Interviewer: An aspartate sits on the target's first strand, beside a helical surface that mixes hydrophobic and charged residues. The protein is an archaeal addiction module toxin of the RelE/StbE family.

Its sequence is: MSFDIVLTAESEKFIKKCDKQIRNRIIKSLRKLEKEPESGKPLTSILTGLWSLRIGGYRAIYQIKNSELIVVVIKIGHRKNVY

The starting nanobody, numbered sequentially along its chain, is: EVQLQASGGGLVQAGGSLRLSCAASGRTIDRLVVAWFRQAPGKEREFVTAIEGYTGSTSYTDSVKGRFTISRDNAKNTVYLEMNSLKPEDTAVYYCATTKRPTISVSPTLARYDYWGQGTQVTVSS

What kind of evidence are we discussing?

Designer: Every structure and binding outcome here is a computer prediction, not a measurement. Each design mutates the baseline, meaning the best binder so far.

Interviewer: Does Tyr54Asp, in CDR2, weaken binding?

Designer: Yes, predicted binding falls sharply. The binder's tyrosine rests against the target's Leu7, Ile15 and Ile27 and hydrogen-bonds to Glu12. With aspartate, no reliable complex emerges. A negative charge probably suits neither the hydrophobic patch nor the neighbouring glutamate.

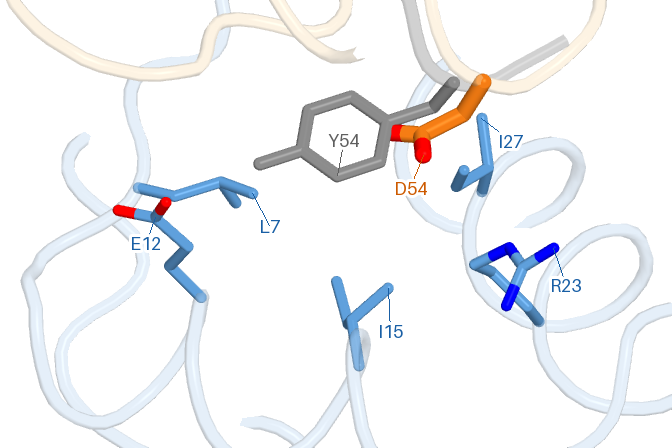
Tyr54Asp near the target's Leu7, Glu12, Ile15 and Ile27, with the old side chain gray, the new one orange and target residues blue. These views use one predicted model apiece and draw its polar contacts as dashes; the discussion ignores those that don't recur across predictions.

Interviewer: Is Tyr54Phe worth making?

Designer: Not for binding; little change is expected. Phenylalanine keeps the hydrophobic contacts and leans on the target's Glu12 without hydrogen bonding. The hydroxyl seems dispensable, though new bonds from the binder's Glu52 and Ile104 to the target's Arg31 may compensate.

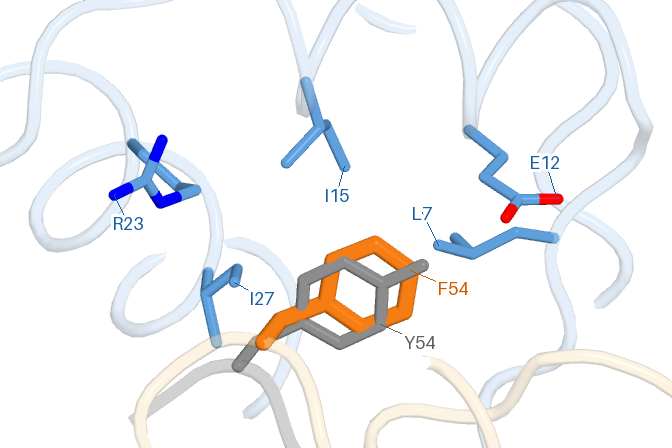
Tyr54Phe beside the target's Leu7, Glu12, Ile15 and Ile27.

Interviewer: What is your best estimate for Thr55Asp, next along CDR2?

Designer: It preserves binding, by this estimate. Threonine touches the target's Asn24 and Ile27. Aspartate keeps Ile27 and forms a salt bridge with the target's Arg31, which may only repay the cost of stripping water from the charge.

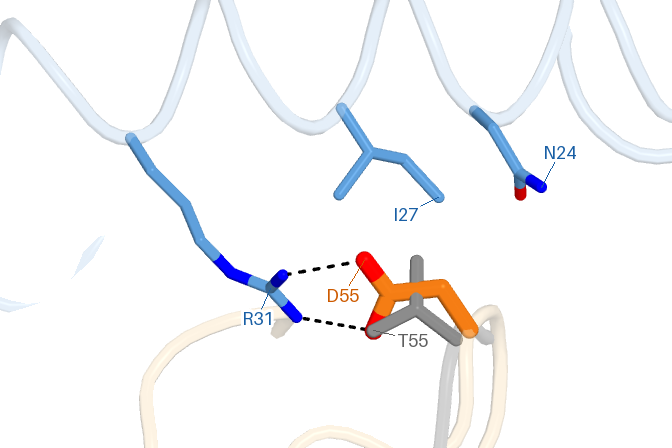
Thr55Asp with the target's Asn24, Ile27 and Arg31.

Interviewer: Does Arg112Asn, in CDR3, loosen or tighten the binder's grip?

Designer: It loosens the predicted grip. Arginine forms a salt bridge with the target's Asp4, that strand aspartate, and hydrogen-bonds to the backbone of Glu68 and Leu69. Asparagine, shorter and neutral, manages only a hydrogen bond to Asp4.

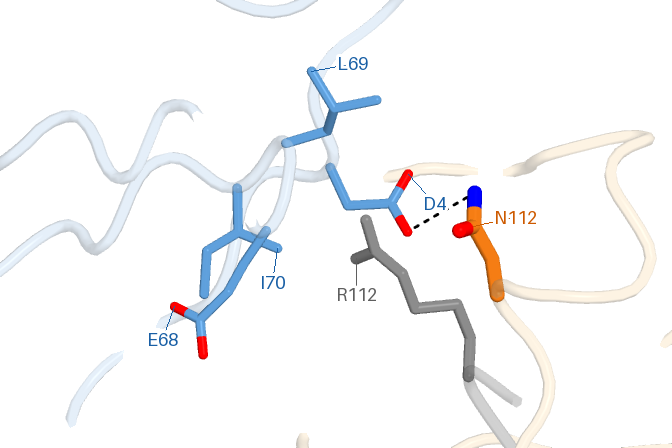
Arg112Asn near the target's Asp4, Glu68 and Leu69.

Interviewer: Does Tyr54Lys make the association less stable?

Designer: Yes, much less stable in the prediction. Tyrosine's contacts give way to no dependable binding arrangement. Lysine could in principle pair with the target's Glu12, but this partly hydrophobic spot appears to reject either charge.

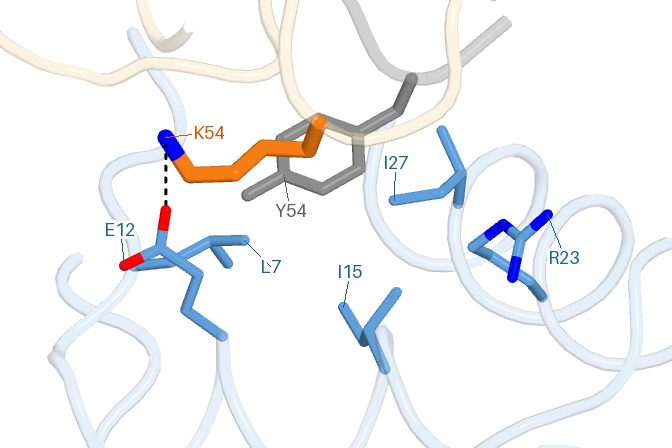
Tyr54Lys beside the target's Leu7, Glu12, Ile15 and Ile27.

Interviewer: Is Thr55Gly predicted to strengthen or weaken binding?

Designer: To weaken it. Glycine hardly reaches the target's Asn24 and Ile27, which threonine lies against. Removing the side chain probably leaves that surface uncovered, and may make the loop floppier.

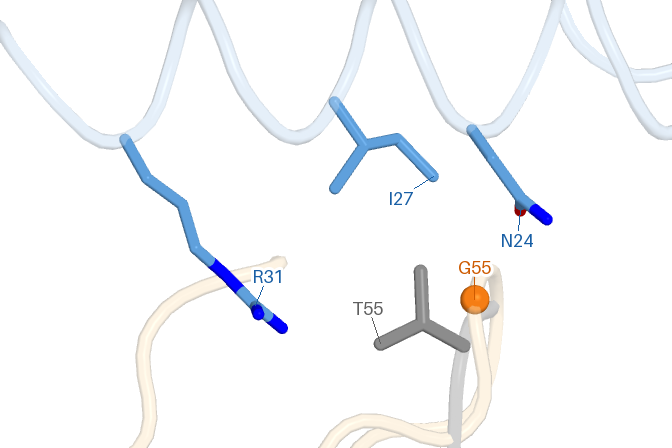
Thr55Gly with the target's Asn24, Ile27 and Arg31.

Interviewer: Does Tyr54Val weaken binding?

Designer: No, predicted binding looks unaffected. Valine gives up tyrosine's hydrophobic partners and touches only the target's Glu12. Other contacts shift: the binder's Pro102 loses its backbone bond to the target's Leu7, while the binder's Arg31 gains a salt bridge to Glu12. Position 54 evidently needs no ring.

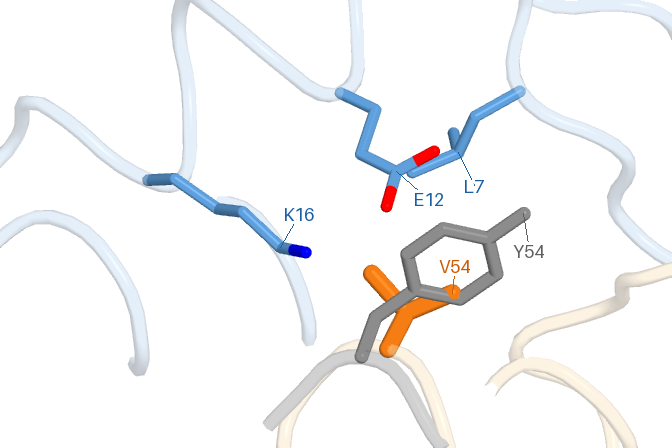
Valine from Tyr54Val near the target's Leu7, Glu12 and Lys16, with the old binder laid onto the new pose.

Interviewer: Would Arg112Tyr be worthwhile?

Designer: Probably not; binding is predicted to fall. Tyrosine touches and hydrogen-bonds to the target's Asp4, but loses the salt bridge and the backbone bonds to Glu68 and Leu69. The binder's Pro102 also loses its bond to Leu7. Bulk seems no substitute for arginine's charged tip.

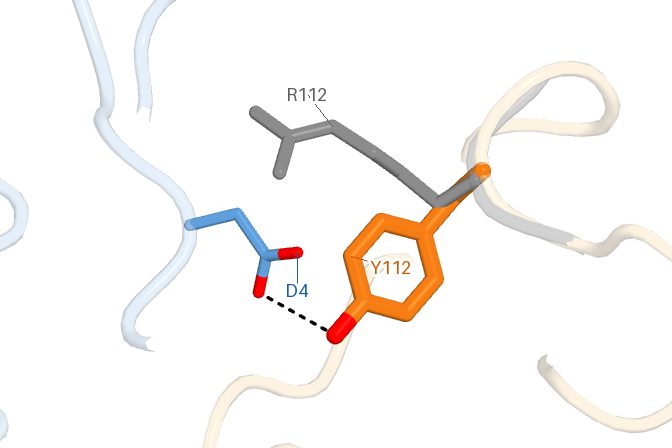
Arg112Tyr by the target's Asp4, with the old binder laid onto the new pose.

Interviewer: How would you estimate Ser107Asn, also in CDR3?

Designer: It strengthens binding, by this estimate. Serine only grazes the target's Asp4, whereas the longer asparagine settles against it and donates a hydrogen bond. That apparently outweighs the binder's Tyr54 losing contact with the target's Ile15. This design becomes the baseline.

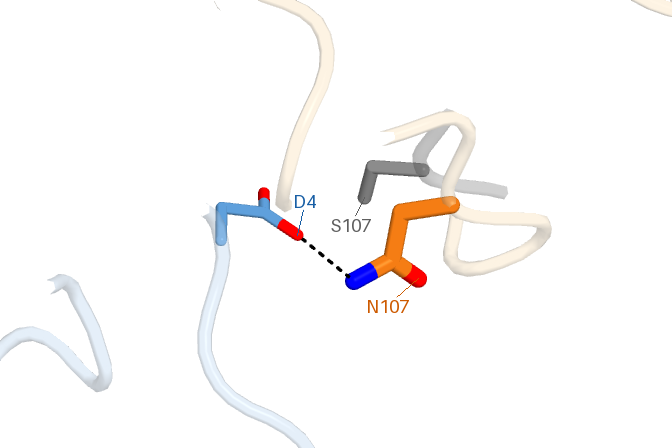
Ser107Asn next to the target's Asp4.

Interviewer: With Asn107 in place, what does Arg112Thr do to the grip?

Designer: It weakens the modelled grip. Threonine hydrogen-bonds to the target's Asp4, but arginine's salt bridge and its hold on Glu68 and Leu69 disappear. The binder's Arg101 also leaves the target's Val6. Asn107 does not appear to make Arg112 redundant.

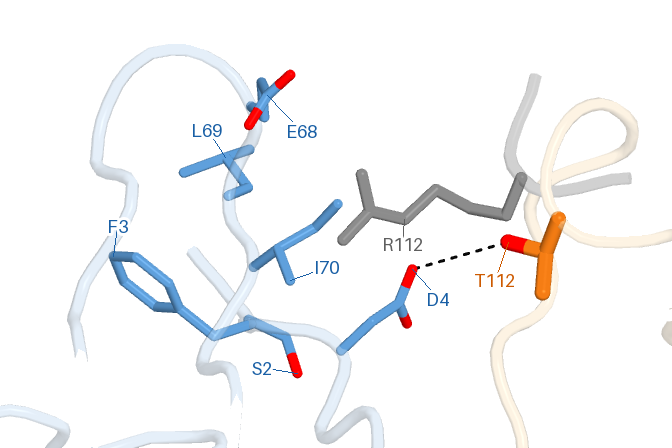
Arg112Thr near the target's Asp4, Glu68 and Leu69.

Interviewer: Does Ile104Ala, in CDR3, destabilize the association?

Designer: Yes, the computed association is less stable. Isoleucine pairs its backbone with the target's Ile5 and nestles among Ile5, Leu7, Ile27, Leu30 and Arg31. Alanine keeps the pairing but touches only Ile5 and Ile27, probably underfilling this pocket between strand and helix. The binder's Thr103 also loses its hydrogen bond to Ile5.

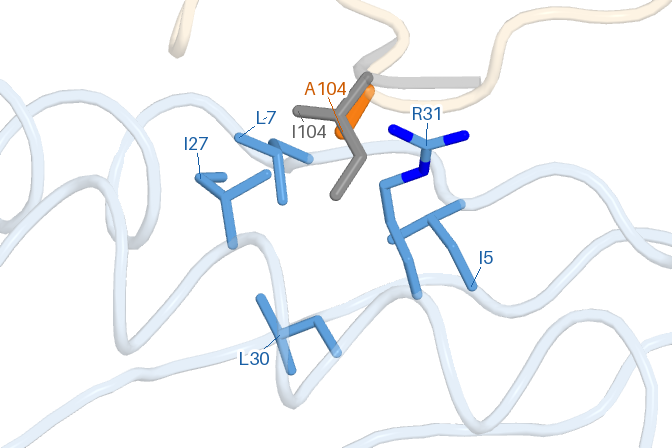
Ile104Ala among the target's Ile5, Leu7, Ile27, Leu30 and Arg31.

Interviewer: Which way is Arg31Leu, in the binder's CDR1, predicted to move binding?

Designer: Strongly downward. This arginine forms a salt bridge with the target's Glu12, despite lying near the positive Lys16. Leucine touches only Lys16, and the binder's Asn107 loses its bond to Asp4 as CDR3 contacts shift. The charge pair seems to matter more than the nearby repulsion.

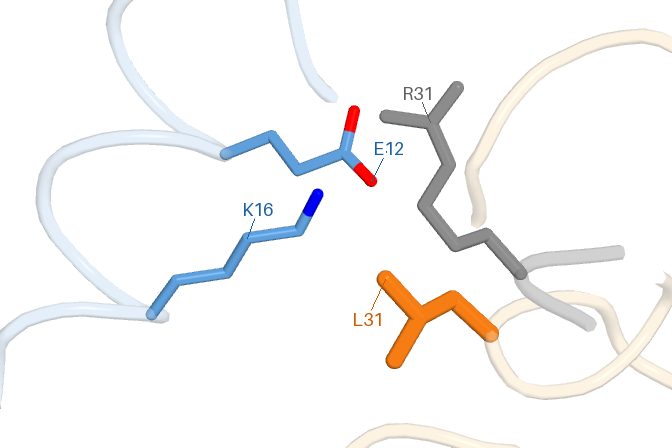
The binder's Arg31Leu beside the target's Glu12 and Lys16.

Interviewer: Does Arg112Asp weaken binding?

Designer: Yes, the predicted loss is large. The salt bridge to the target's Asp4 becomes a close approach of like charges, the backbone bonds to Glu68 and Leu69 vanish, and the binder's Asn107 lets go of Asp4. Repulsion would explain why this fares worse than the neutral replacements.

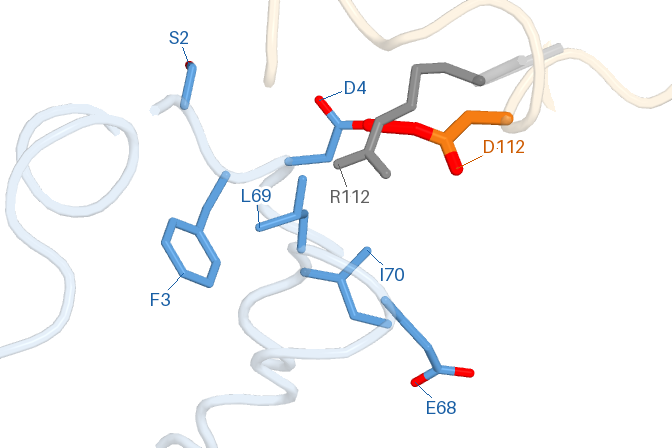
Arg112Asp near the target's Asp4, Glu68 and Leu69.

Interviewer: Is Ile104Gly worth considering?

Designer: Probably not; binding is predicted to drop steeply, with no trustworthy pose to inspect. Glycine offers nothing to the pocket isoleucine fills, and its flexibility may also undermine the backbone pairing with the target's Ile5, which alanine retains.

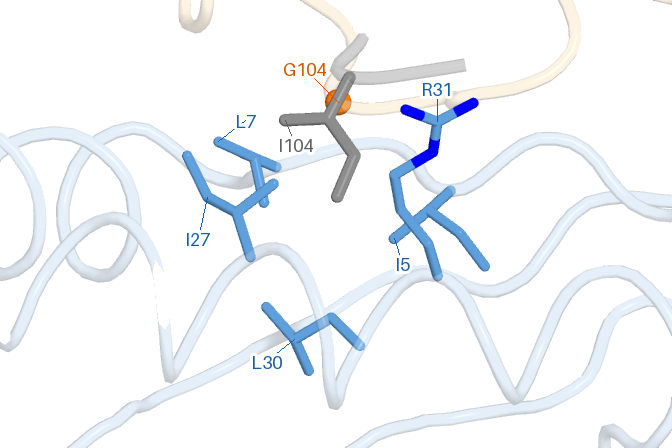
Ile104Gly laid onto the earlier design's pose, with the target's Ile5, Leu7, Ile27, Leu30 and Arg31.

Interviewer: What is your estimate for Thr55Phe?

Designer: Stronger binding, by this estimate. In the baseline, threonine touches only the target's Ile27. Phenylalanine spreads across Leu7, Ile15, Ile27, Lys16 and Arg23, whose long stems are largely hydrocarbon. That coverage seems to outweigh losses elsewhere, including hydrogen bonds from the binder's Tyr54 to Glu12 and Pro102 to Leu7. Phe55 joins Asn107 in the baseline.

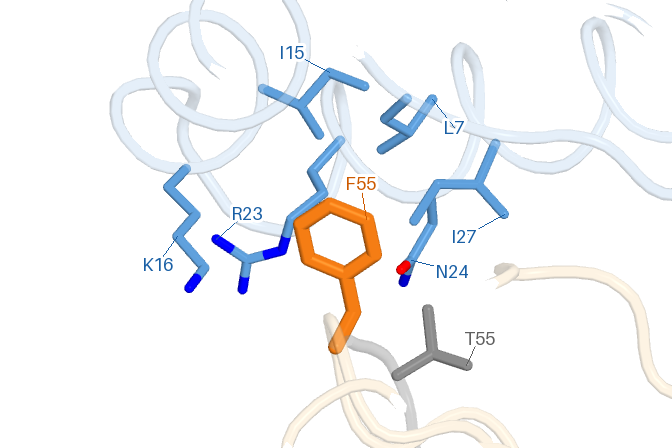
Thr55Phe with the target's Leu7, Ile15, Lys16, Arg23 and Ile27.

Interviewer: Does Pro102Leu, in CDR3, weaken or strengthen the grip?

Designer: It weakens the predicted grip. Both residues merely brush the target's Val6, so direct contacts don't explain it. Proline may hold the loop in shape: without it, contacts rearrange and the binder's Phe55 loses the target's Leu7 and Lys16.

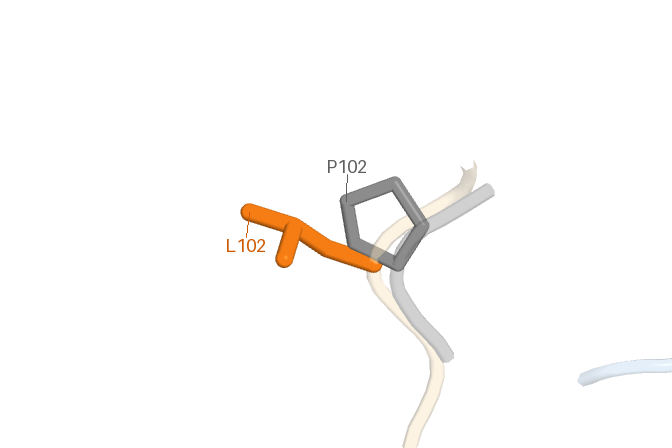
Pro102Leu, with no target residue close enough to be drawn.

Interviewer: Does neighbouring Arg101Ile make the association less stable?

Designer: No, predicted stability is about the same. Arginine lies against the target's Val6 and Ile70, while isoleucine only skims them and Asp4. That packing apparently contributes little, and the baseline keeps arginine.

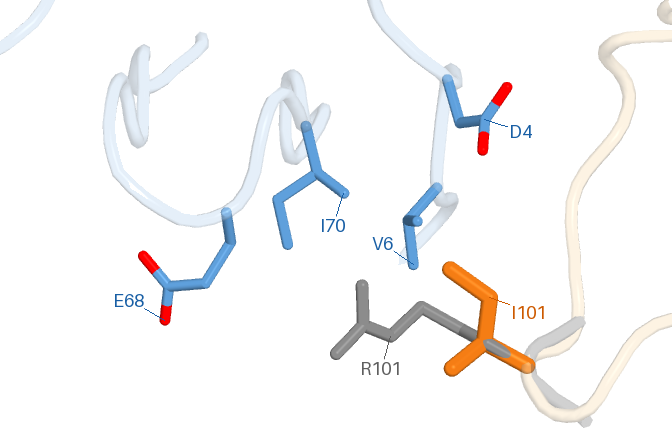
Arg101Ile near the target's Asp4, Val6 and Ile70.

Interviewer: Is Tyr54Leu predicted to strengthen or weaken binding?

Designer: To strengthen it. Tyrosine now touches the target's Leu7 and Glu12, and leucine only Glu12, so the gain may be indirect. The binder's Ile104 gains packing against the target's Leu30 and Arg31, and Asn107 regains its bond to Asp4, though some other contacts go. Perhaps, with Phe55 covering the patch, a smaller neighbour lets the binder seat better. Leu54 is carried forward.

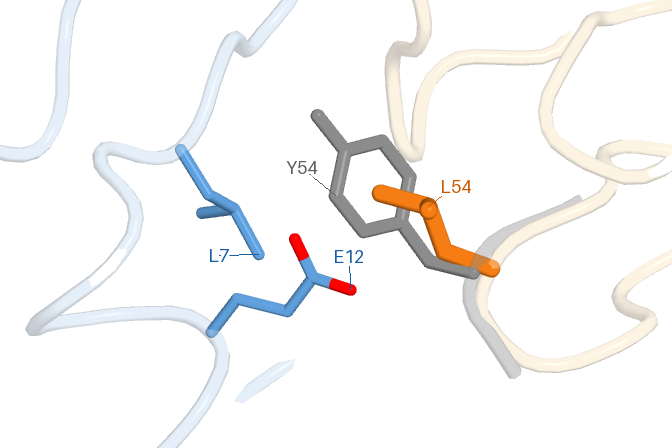
Tyr54Leu beside the target's Leu7 and Glu12.

Interviewer: Does Ile104Tyr weaken binding?

Designer: Yes, severely, according to the prediction. Isoleucine fits among the target's Ile5, Leu7, Leu30 and Arg31, but tyrosine yields no credible complex. Its large, polar-tipped ring probably overfills the pocket.

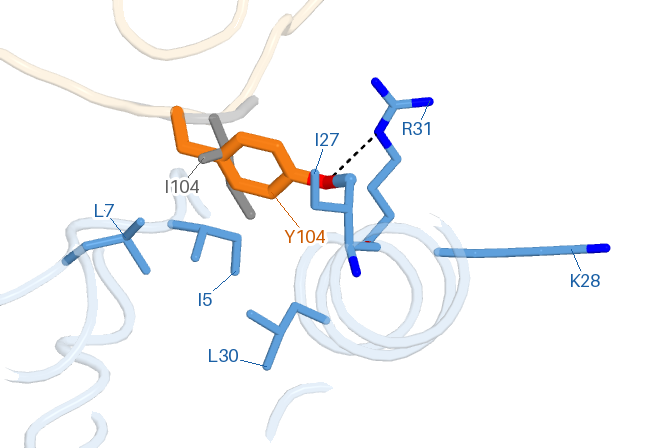
Ile104Tyr with the target's Ile5, Leu7, Ile27, Leu30 and Arg31.

Interviewer: Which design is best overall?

Designer: Tyr54Leu + Thr55Phe + Ser107Asn. It is predicted to bind far better than the starting nanobody, with a confidently modelled interface.

Its sequence is: EVQLQASGGGLVQAGGSLRLSCAASGRTIDRLVVAWFRQAPGKEREFVTAIEGLFGSTSYTDSVKGRFTISRDNAKNTVYLEMNSLKPEDTAVYYCATTKRPTISVNPTLARYDYWGQGTQVTVSS

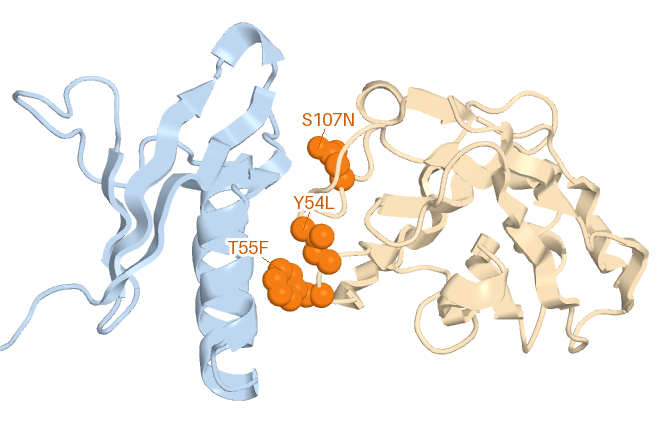
The whole final complex, with the target pale blue, the binder pale orange and side chains that differ from the start shown as orange spheres.

Interviewer: What does this target want from a binder?

Designer: The predictions favor a CDR3 that pairs with the target's first strand at Ile5 and fills the adjoining pocket with a medium-sized hydrophobic side chain, the binder's Ile104. Its neighbours Thr103 and Ser105 hydrogen-bond to that strand, and Pro102 seems to support the loop.

They also favor complementing the target's acids. Asp4 suits the binder's long, positive Arg112 and a hydrogen-bond donor such as Asn107, while Glu12 suits the binder's Arg31. The patch around the target's Leu7, Ile15 and Ile27 is best covered by an aromatic ring at binder position 55, with an uncharged residue such as leucine at 54.

On these predictions, avoid charge at binder position 54, glycine at 55, a much smaller or bulkier side chain at 104, and loss of the positive charge at 31 or 112, especially an acid facing the target's Asp4.